Q: The target is a Knr4/Smi1-like domain-containing protein from Bacillus: MDFYLKVKEFFAENTKENDFTGGIGEDKILKIEQNLQVTLPVSYKWFLRNYGSGGVYGIDLLGYDFGGASVVETTREYREYRELPSGLVVIEHVDFFGYCLDTNKMNSEGECPVVIWSEFGGYKELDSAHFIKFFYERLHEMKENWEEDQDWED

The starting minibinder is: NPPSLVEVMIAGYEFRARLRRRLERKHERLVREFGADSPEAVEFKAAADRLLEEVRAASRRLLEELREERRQ

Computed backbone of the complex, before any changes:
């Protein structure tokens, strides 16, 4: 299954230009990697290059926005105040936990799993070893939740 | 057996996300019907924000209590 194509199609049908802050160049991507001392997975860099940061249906993916590298700022905050292990990169802060790239587990294709980190519950693996698959599934789930709630209200 | 602390966190997030969506939709309806600056829309938004914060605070207290119990 080509998850890049599925995500692009999802965005074409469900998003507007202002849902994302806009793609960034390789110099800013390298700065993110330098600041966090990690190598980012290929698929998350694709998201940065094309979209920067943002999302829809309540998803707000961290990256690089008008205030700078939000993924760096948030990851540093988690390292400082929430005991985040080194090598984890917070790509979405969700209430009391974060979805994180675990760059300690990079594979030969330049991809790594997405995991949950929380100061309360610690590290939890998800059934996703690849950012783009995780992102597609989360977008689809959140759209379904959005549509389900509309049906209930009326 | 009791759910893990992470499962409790995820369930709480899903509950609050659903609540937020429902409150946002009701606010949008009030804005359409009465206008964004109407007392109906403004007062509802304020109450909705308070409710969401109250539920969030309660969830945090539960997580702190459960973490303390599990540390023994």
């Amino acid at each position: 299954m080509d998850f890049y194509l599925k995500v692009k199609e999802f965005f074409a049908e469900n998003t507007k230009e202002n849902d994302f802050t806009g793609g960034i160049g390789e110099d800013k991507i390298l700065k993110i990697e330098q600041n966090l001392q990690v190598t980012l997975p290929v698929s998350y860099k694709w998201f940065l290059r094309n979209y920067g940061s943002g999302g829809v249906y309540g998803i707000d993916l961290l990256g690089y926005d008008f205030g700078g590298a939000s993924v760096v700022e948030t990851t540093r905050e988690y390292r400082e105040y929430r005991e985040l292990p080194s090598g984890l990169v917070v790509i979405e802060h969700v209430d009391f936990f974060g979805y994180c790239l675990d760059t300690n587990k990079m594979n030969s294709e330049g991809e790594c799993p997405v995991v949950i980190w929380s100061e309360f519950g610690g590290y939890k693996e998800l059934d996703s070893a690849h950012f783009i698959k995780f992102f597609y599934e989360r977008l689809h789930e959140m759209k379904e939740n959005w549509e389900e709630d509309q049906d209930w209200e009326d | 057996n009791p759910p893990s602390l992470v499962e409790v966190m995820i369930a709480g997030y899903e509950f609050r996300a659903r609540l937020r969506r429902r409150l946002e939709r009701k606010h949008e309806r009030l804005v359409r019907e009465f206008g964004a600056d109407s007392p109906e829309a403004v007062e509802f938004k304020a109450a909705a924000d308070r409710l969401l914060e109250e539920v969030r605070a309660a969830s945090r207290r539960l997580l702190e209590e459960l973490r303390e119990e599990r540390r023994q």

Where do they meet?

A: Both binder helices cover a hydrophobic patch around target F96, F97 and F120. Helix 1 continues along a target helix toward an acidic stretch that includes D149. The binder has 72 residues, so higher numbers always belong to the target. All structures and binding effects here are predictions, not experimental findings.

Q: Quick check on R25F: gain, loss, or wash?

A: A large predicted gain. On helix 1, arginine lies against target D149, Q150 and E153 and hydrogen-bonds to the D149 backbone. Phenylalanine keeps D149 and Q150 and adds W146. Aromatic packing against that tryptophan seems to outweigh losing the hydrogen bond and the salt bridges from binder R18 and R29. This becomes the parent, the running best on which trials are built and judged.

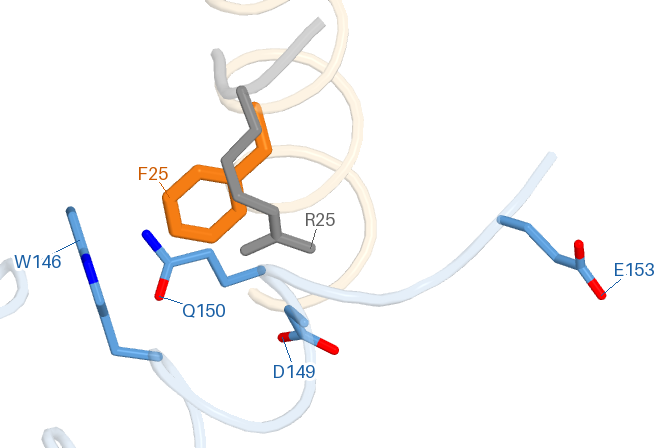
R25F beside target W146, D149, Q150 and E153, with the old side chain gray, the new one orange and target residues blue. Throughout, dashed lines are the polar contacts of just the one model drawn; some don't hold up in repeat predictions, and the text doesn't count them.

Q: What is the expected effect of S59W?

A: It is expected to diminish binding. Serine on helix 2 only grazes target F96, and tryptophan does no more, so the extra bulk apparently buys no useful packing.

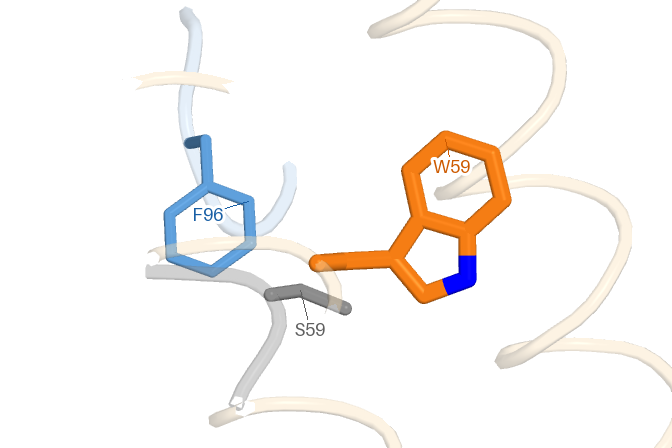
S59W beside target F96.

Q: Is the variant with R67I and R70Q stronger than the parent?

A: No, it is predicted to be weaker. On helix 2, isoleucine still touches target F120 but cannot make arginine's hydrogen bond to the E119 backbone. Position 70 loses its faint contact with F120 and G121. The missing bond is a plausible cause, though the substitutions are not separated.

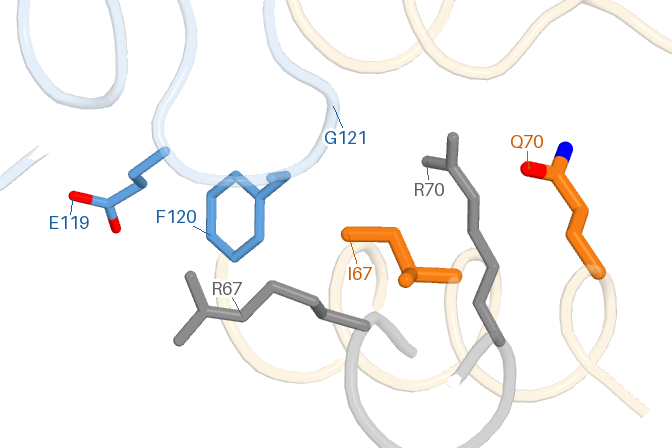
R67I and R70Q near target E119, F120 and G121.

Q: Do M9Q and R18Y make a weaker binder?

A: Yes, far weaker in the prediction, with no reliable placement on the target. Binder M9 nestles against target F96, F97 and S118, while R18 only brushes D149. A polar amide in that aromatic patch is the likelier problem, but tyrosine may contribute.

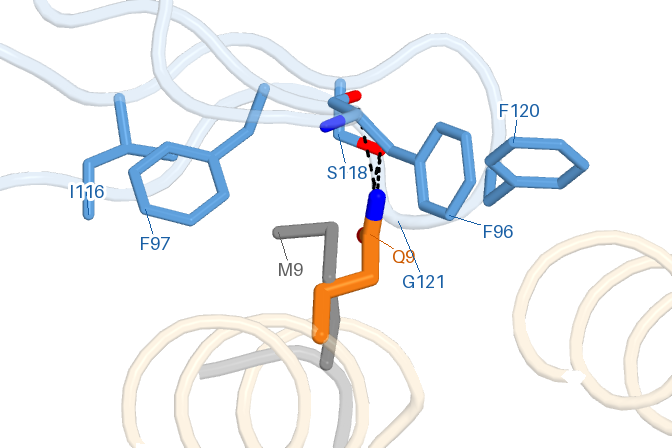
M9Q among target F96, F97, S118 and F120.

Q: Should R22K with R56K be avoided?

A: Not necessarily; the pair is predicted to be neutral, and the parent stays. K22 still touches target D149 and W152, and K56 lies against D95 and F96. Both arginine salt bridges, to D149 and D95, disappear, but the retained positive charges and a new bridge from binder R18 to D149 may compensate.

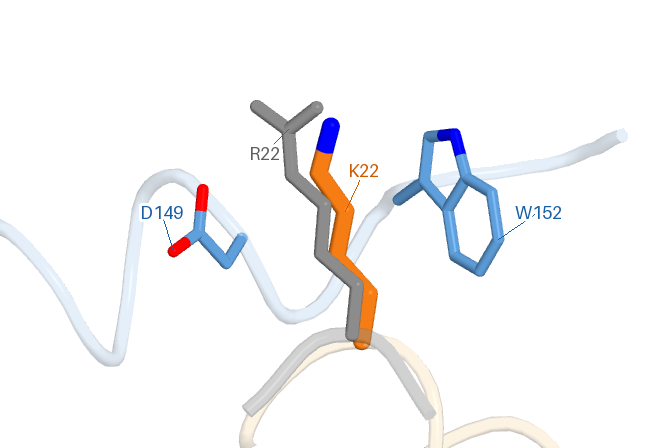
R22K beside target D149 and W152.

Q: F25R with L63M: gain, loss, or wash?

A: A large computed loss. Arginine still reaches target W146, D149 and Q150, even hydrogen-bonding to the W146 backbone, yet the first trial favors a ring here. On helix 2, methionine keeps leucine's contact with F120 but loses F96, which may add to the cost.

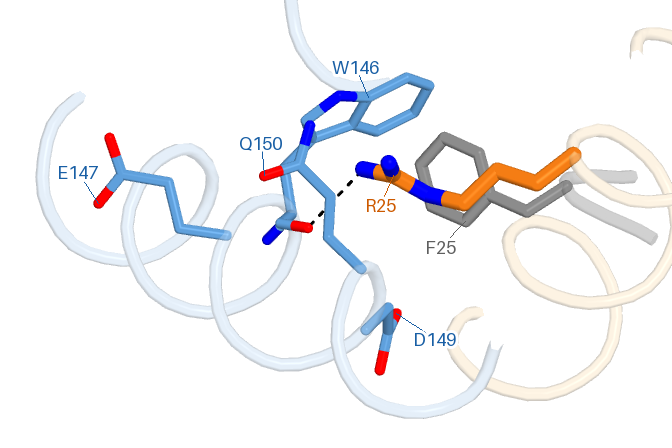
F25R beside target W146, D149 and Q150.

Q: What should I expect from R18M with R21K?

A: Much weaker predicted binding, without a dependable bound structure. In the parent, R21 rests on target N145 and W146 and forms a salt bridge with D149, which R18 just skims. Lysine preserves the charge at 21, so arginine's shape there, the charge at 18, or both may matter.

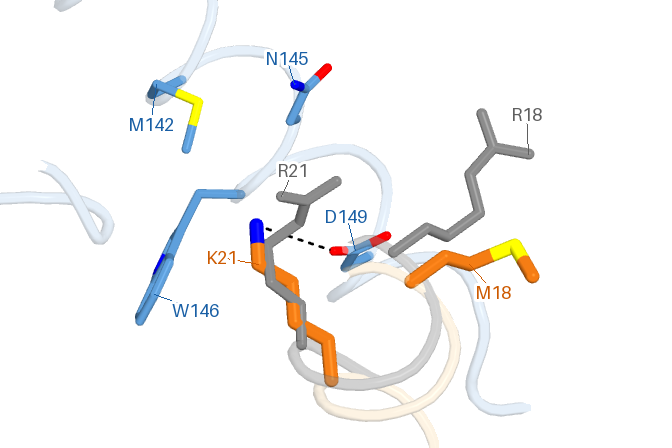
R21K and R18M near target M142, N145, W146 and D149.

Q: Does L5H with R60K bind more strongly than the parent?

A: No, it is modelled as weaker. Histidine gives up leucine's contacts with target F120 and G121, and lysine at 60 keeps F96 but loses F120. Binder Y13 also loses its hydrogen bond to R138. Thinner coverage of F120 could explain the drop.

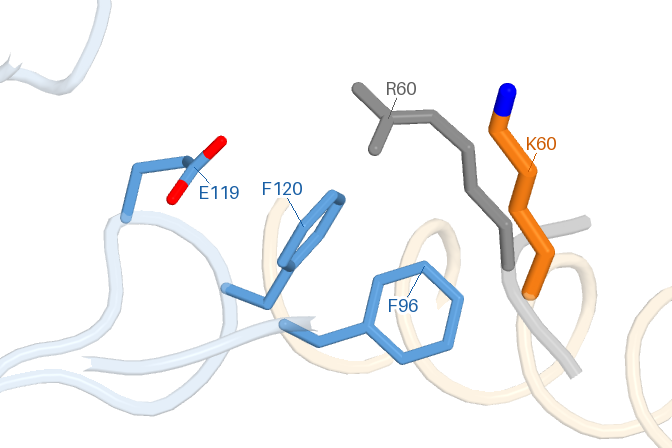
R60K near target F96, E119 and F120.

Q: Does Y13K weaken binding?

A: Yes, greatly, according to the prediction, and no trustworthy pose remains. This helix 1 tyrosine lies across target V94, D95 and F97 and hydrogen-bonds to R138. Lysine lacks the ring and would bring positive charge near that arginine, probably a double mismatch.

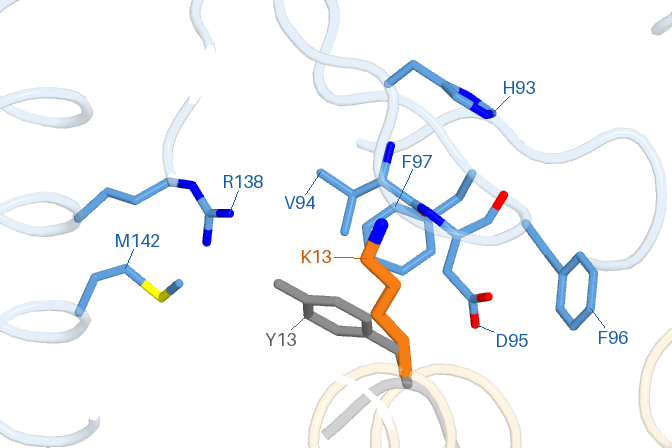
Y13K laid onto the parent's pose, near target V94, D95, F97 and R138.

Q: Should M9F be avoided?

A: Yes, predicted binding drops sharply. Phenylalanine keeps methionine's target neighbors F96, F97 and S118 and adds F120. However, binder Y13 loses F97, R56 loses F96 and I10 loses K124. The rigid ring may disturb packing that flexible methionine accommodates.

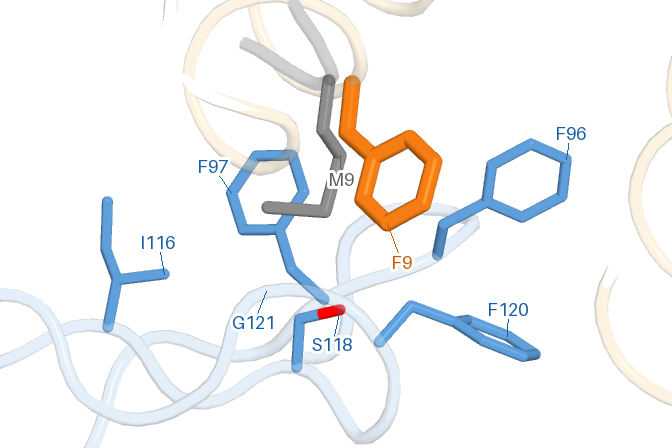
M9F among target F96, F97, S118 and F120.

Q: R21D with R29Q: gain, loss, or wash?

A: A predicted loss. Aspartate still touches target W146 and D149, but replaces the salt bridge to D149 with two neighboring negative charges, a likely penalty. Position 29 also loses its light touch on Q150 and W152.

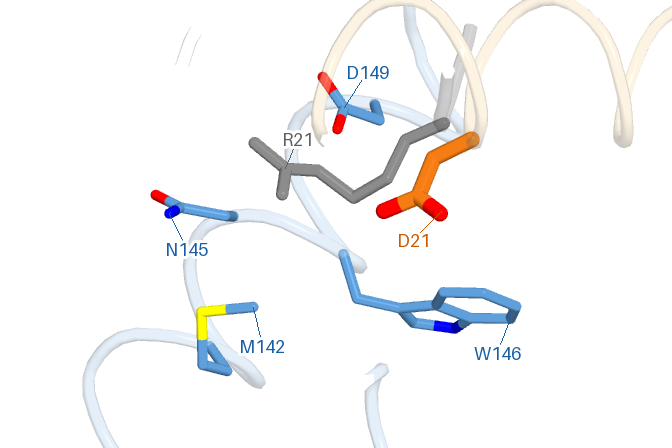
R21D near target N145, W146 and D149.

Q: What is the expected effect of L5V?

A: Essentially none is expected, so the parent keeps leucine. Near the start of helix 1, either side chain meets target F120 and G121, suggesting that a smaller hydrophobic group suffices.

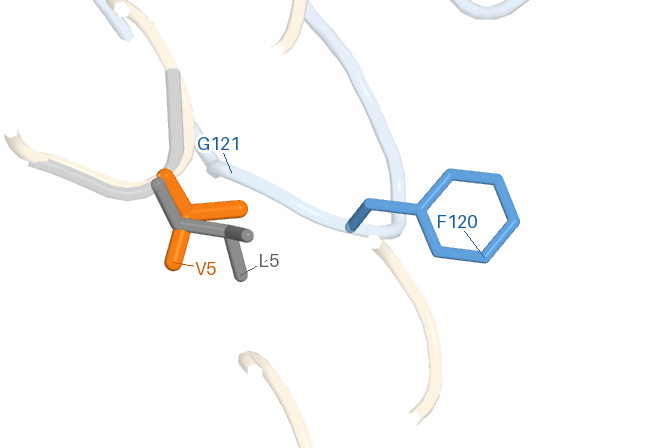
L5V beside target F120 and G121.

Q: Is the variant with L63N and R67N a stronger binder?

A: No, it is predicted to be far weaker and cannot be placed with confidence. In the parent, L63 covers target F96 and F120, while R67 lies against F120 and bonds to the E119 backbone. Short, polar asparagines probably supply neither the hydrophobic surface nor the reach.

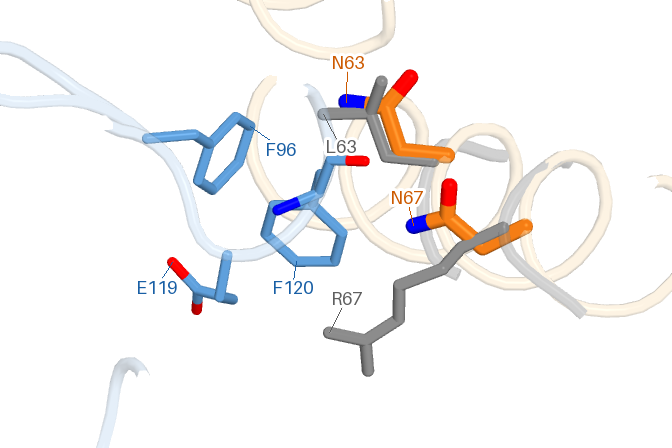
L63N and R67N laid onto the parent's pose, near target F96, E119 and F120.

Q: Do I10S and R71S weaken the binder?

A: Yes, the predicted drop is large, and the binding arrangement becomes uncertain. Binder I10 sits against target I116 and K124, whereas R71 has no lasting contact. Losing isoleucine's hydrophobic bulk is therefore the more plausible cause.

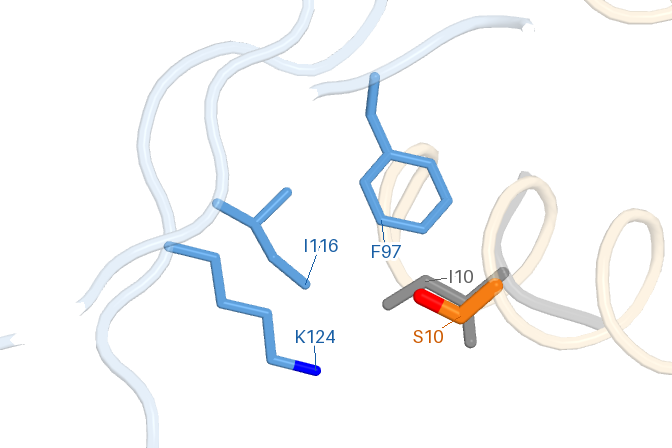
I10S near target F97, I116 and K124.

Q: Should R21F with E24H be avoided?

A: No, the pair boosts predicted binding and joins the parent. Phenylalanine gives up the salt bridge to target D149 but still touches N145, W146 and D149, and adds the target's Y57 and M142. Histidine reaches W146 where glutamate had no stable partner, and binder R18 gains bonds to N145 and E148. This region seems to reward rings despite its acidity, though neither substitution can take sole credit.

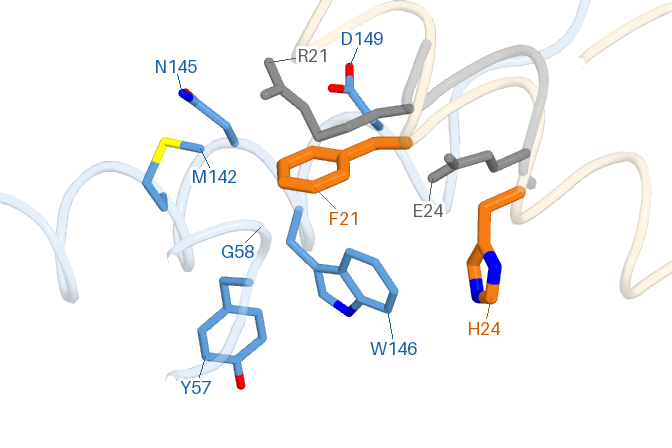
R21F and E24H near target Y57, M142, N145, W146 and D149.

Q: G12L with R56Y: gain, loss, or wash?

A: A predicted gain, and both carry forward. Glycine on helix 1 hardly meets target D95, while leucine reaches F96. On helix 2, tyrosine stays against D95 and F96 without arginine's salt bridge and hydrogen bond. Binder S59 also settles against F96 as R60 leaves it. Together, the substitutions may give F96 more hydrophobic surroundings.

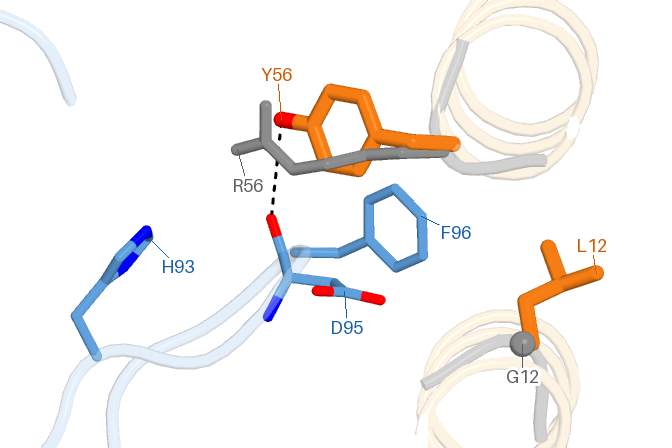
R56Y and G12L near target H93, D95 and F96.

Q: What should I expect from R22S with R29A?

A: Greatly diminished binding in the prediction, and a different pose. Serine loses arginine's packing on target D149 and W152 and its salt bridge to D149. Alanine at 29 removes only glancing contacts with Q150 and W152, so R22 looks the more important anchor.

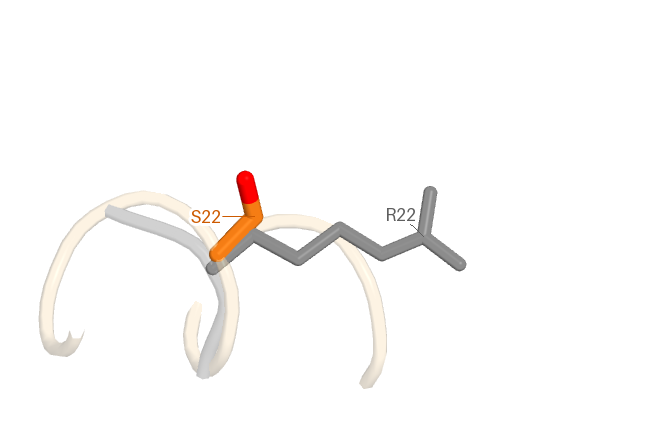
R22S with the parent laid onto the variant's pose, and no target residue near enough to draw.

Q: Is the variant with R22P and Y56F stronger than the parent?

A: No, it is computed to be far weaker. Proline still touches target D149 and W152, but loses the salt bridge and may distort helix 1. Phenylalanine keeps tyrosine's contacts with D95 and F96, while binder R60 and R67 lose their bonds to E119. Proline is the likelier cause, though it is not tested alone.

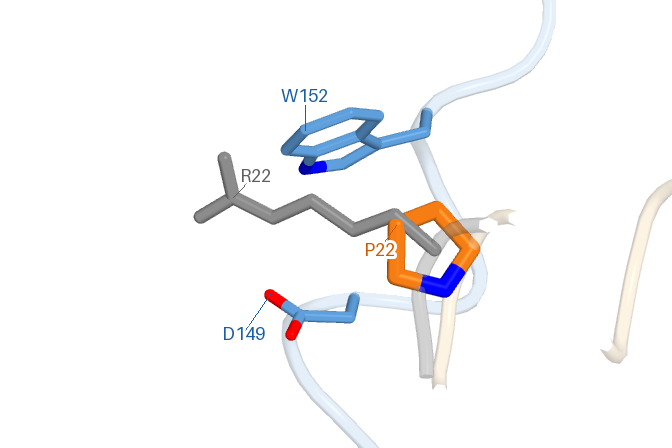
R22P beside target D149 and W152.

Q: Which design is best overall?

A: The one carrying G12L, R21F, E24H, R25F and R56Y. Its interface is confidently modelled, and its predicted binding is far better than the start's. Its sequence is: NPPSLVEVMIALYEFRARLRFRLHFKHERLVREFGADSPEAVEFKAAADRLLEEVYAASRRLLEELREERRQ

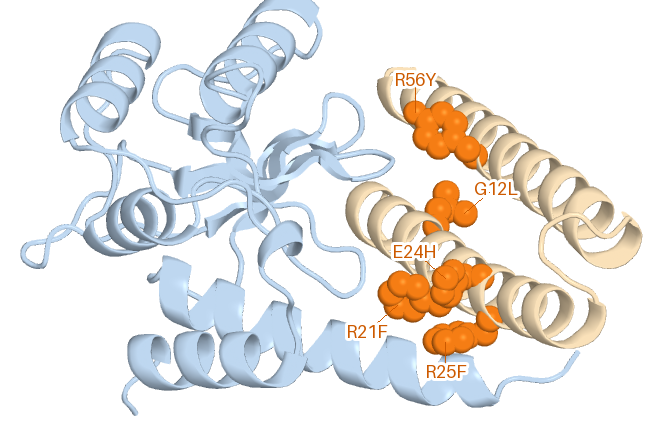
The final complex, with the target pale blue, the binder pale orange and side chains that differ from the start as orange spheres.

Q: What does this target want from a binder?

A: The predictions favor hydrophobic packing in two areas. Around target W146, they favor phenylalanine at binder position 25, along with F21 and H24 as a pair. Around target F96, F97, I116 and F120, they favor flexible M9, aliphatic I10 and L63, Y13 with its ring and hydroxyl, and L12 paired with Y56. Position 5 accepts leucine or valine.

Long, positive side chains appear useful at the edges: arginine or lysine at 22 near target D149, and arginine at 67 for the E119 backbone. The predictions argue against phenylalanine at 9, lysine at 13 and tryptophan at 59. Less certainly, since the evidence comes from paired substitutions, they disfavor polar residues at 9, 10 and 63, negative charge at 21, and serine or proline at 22.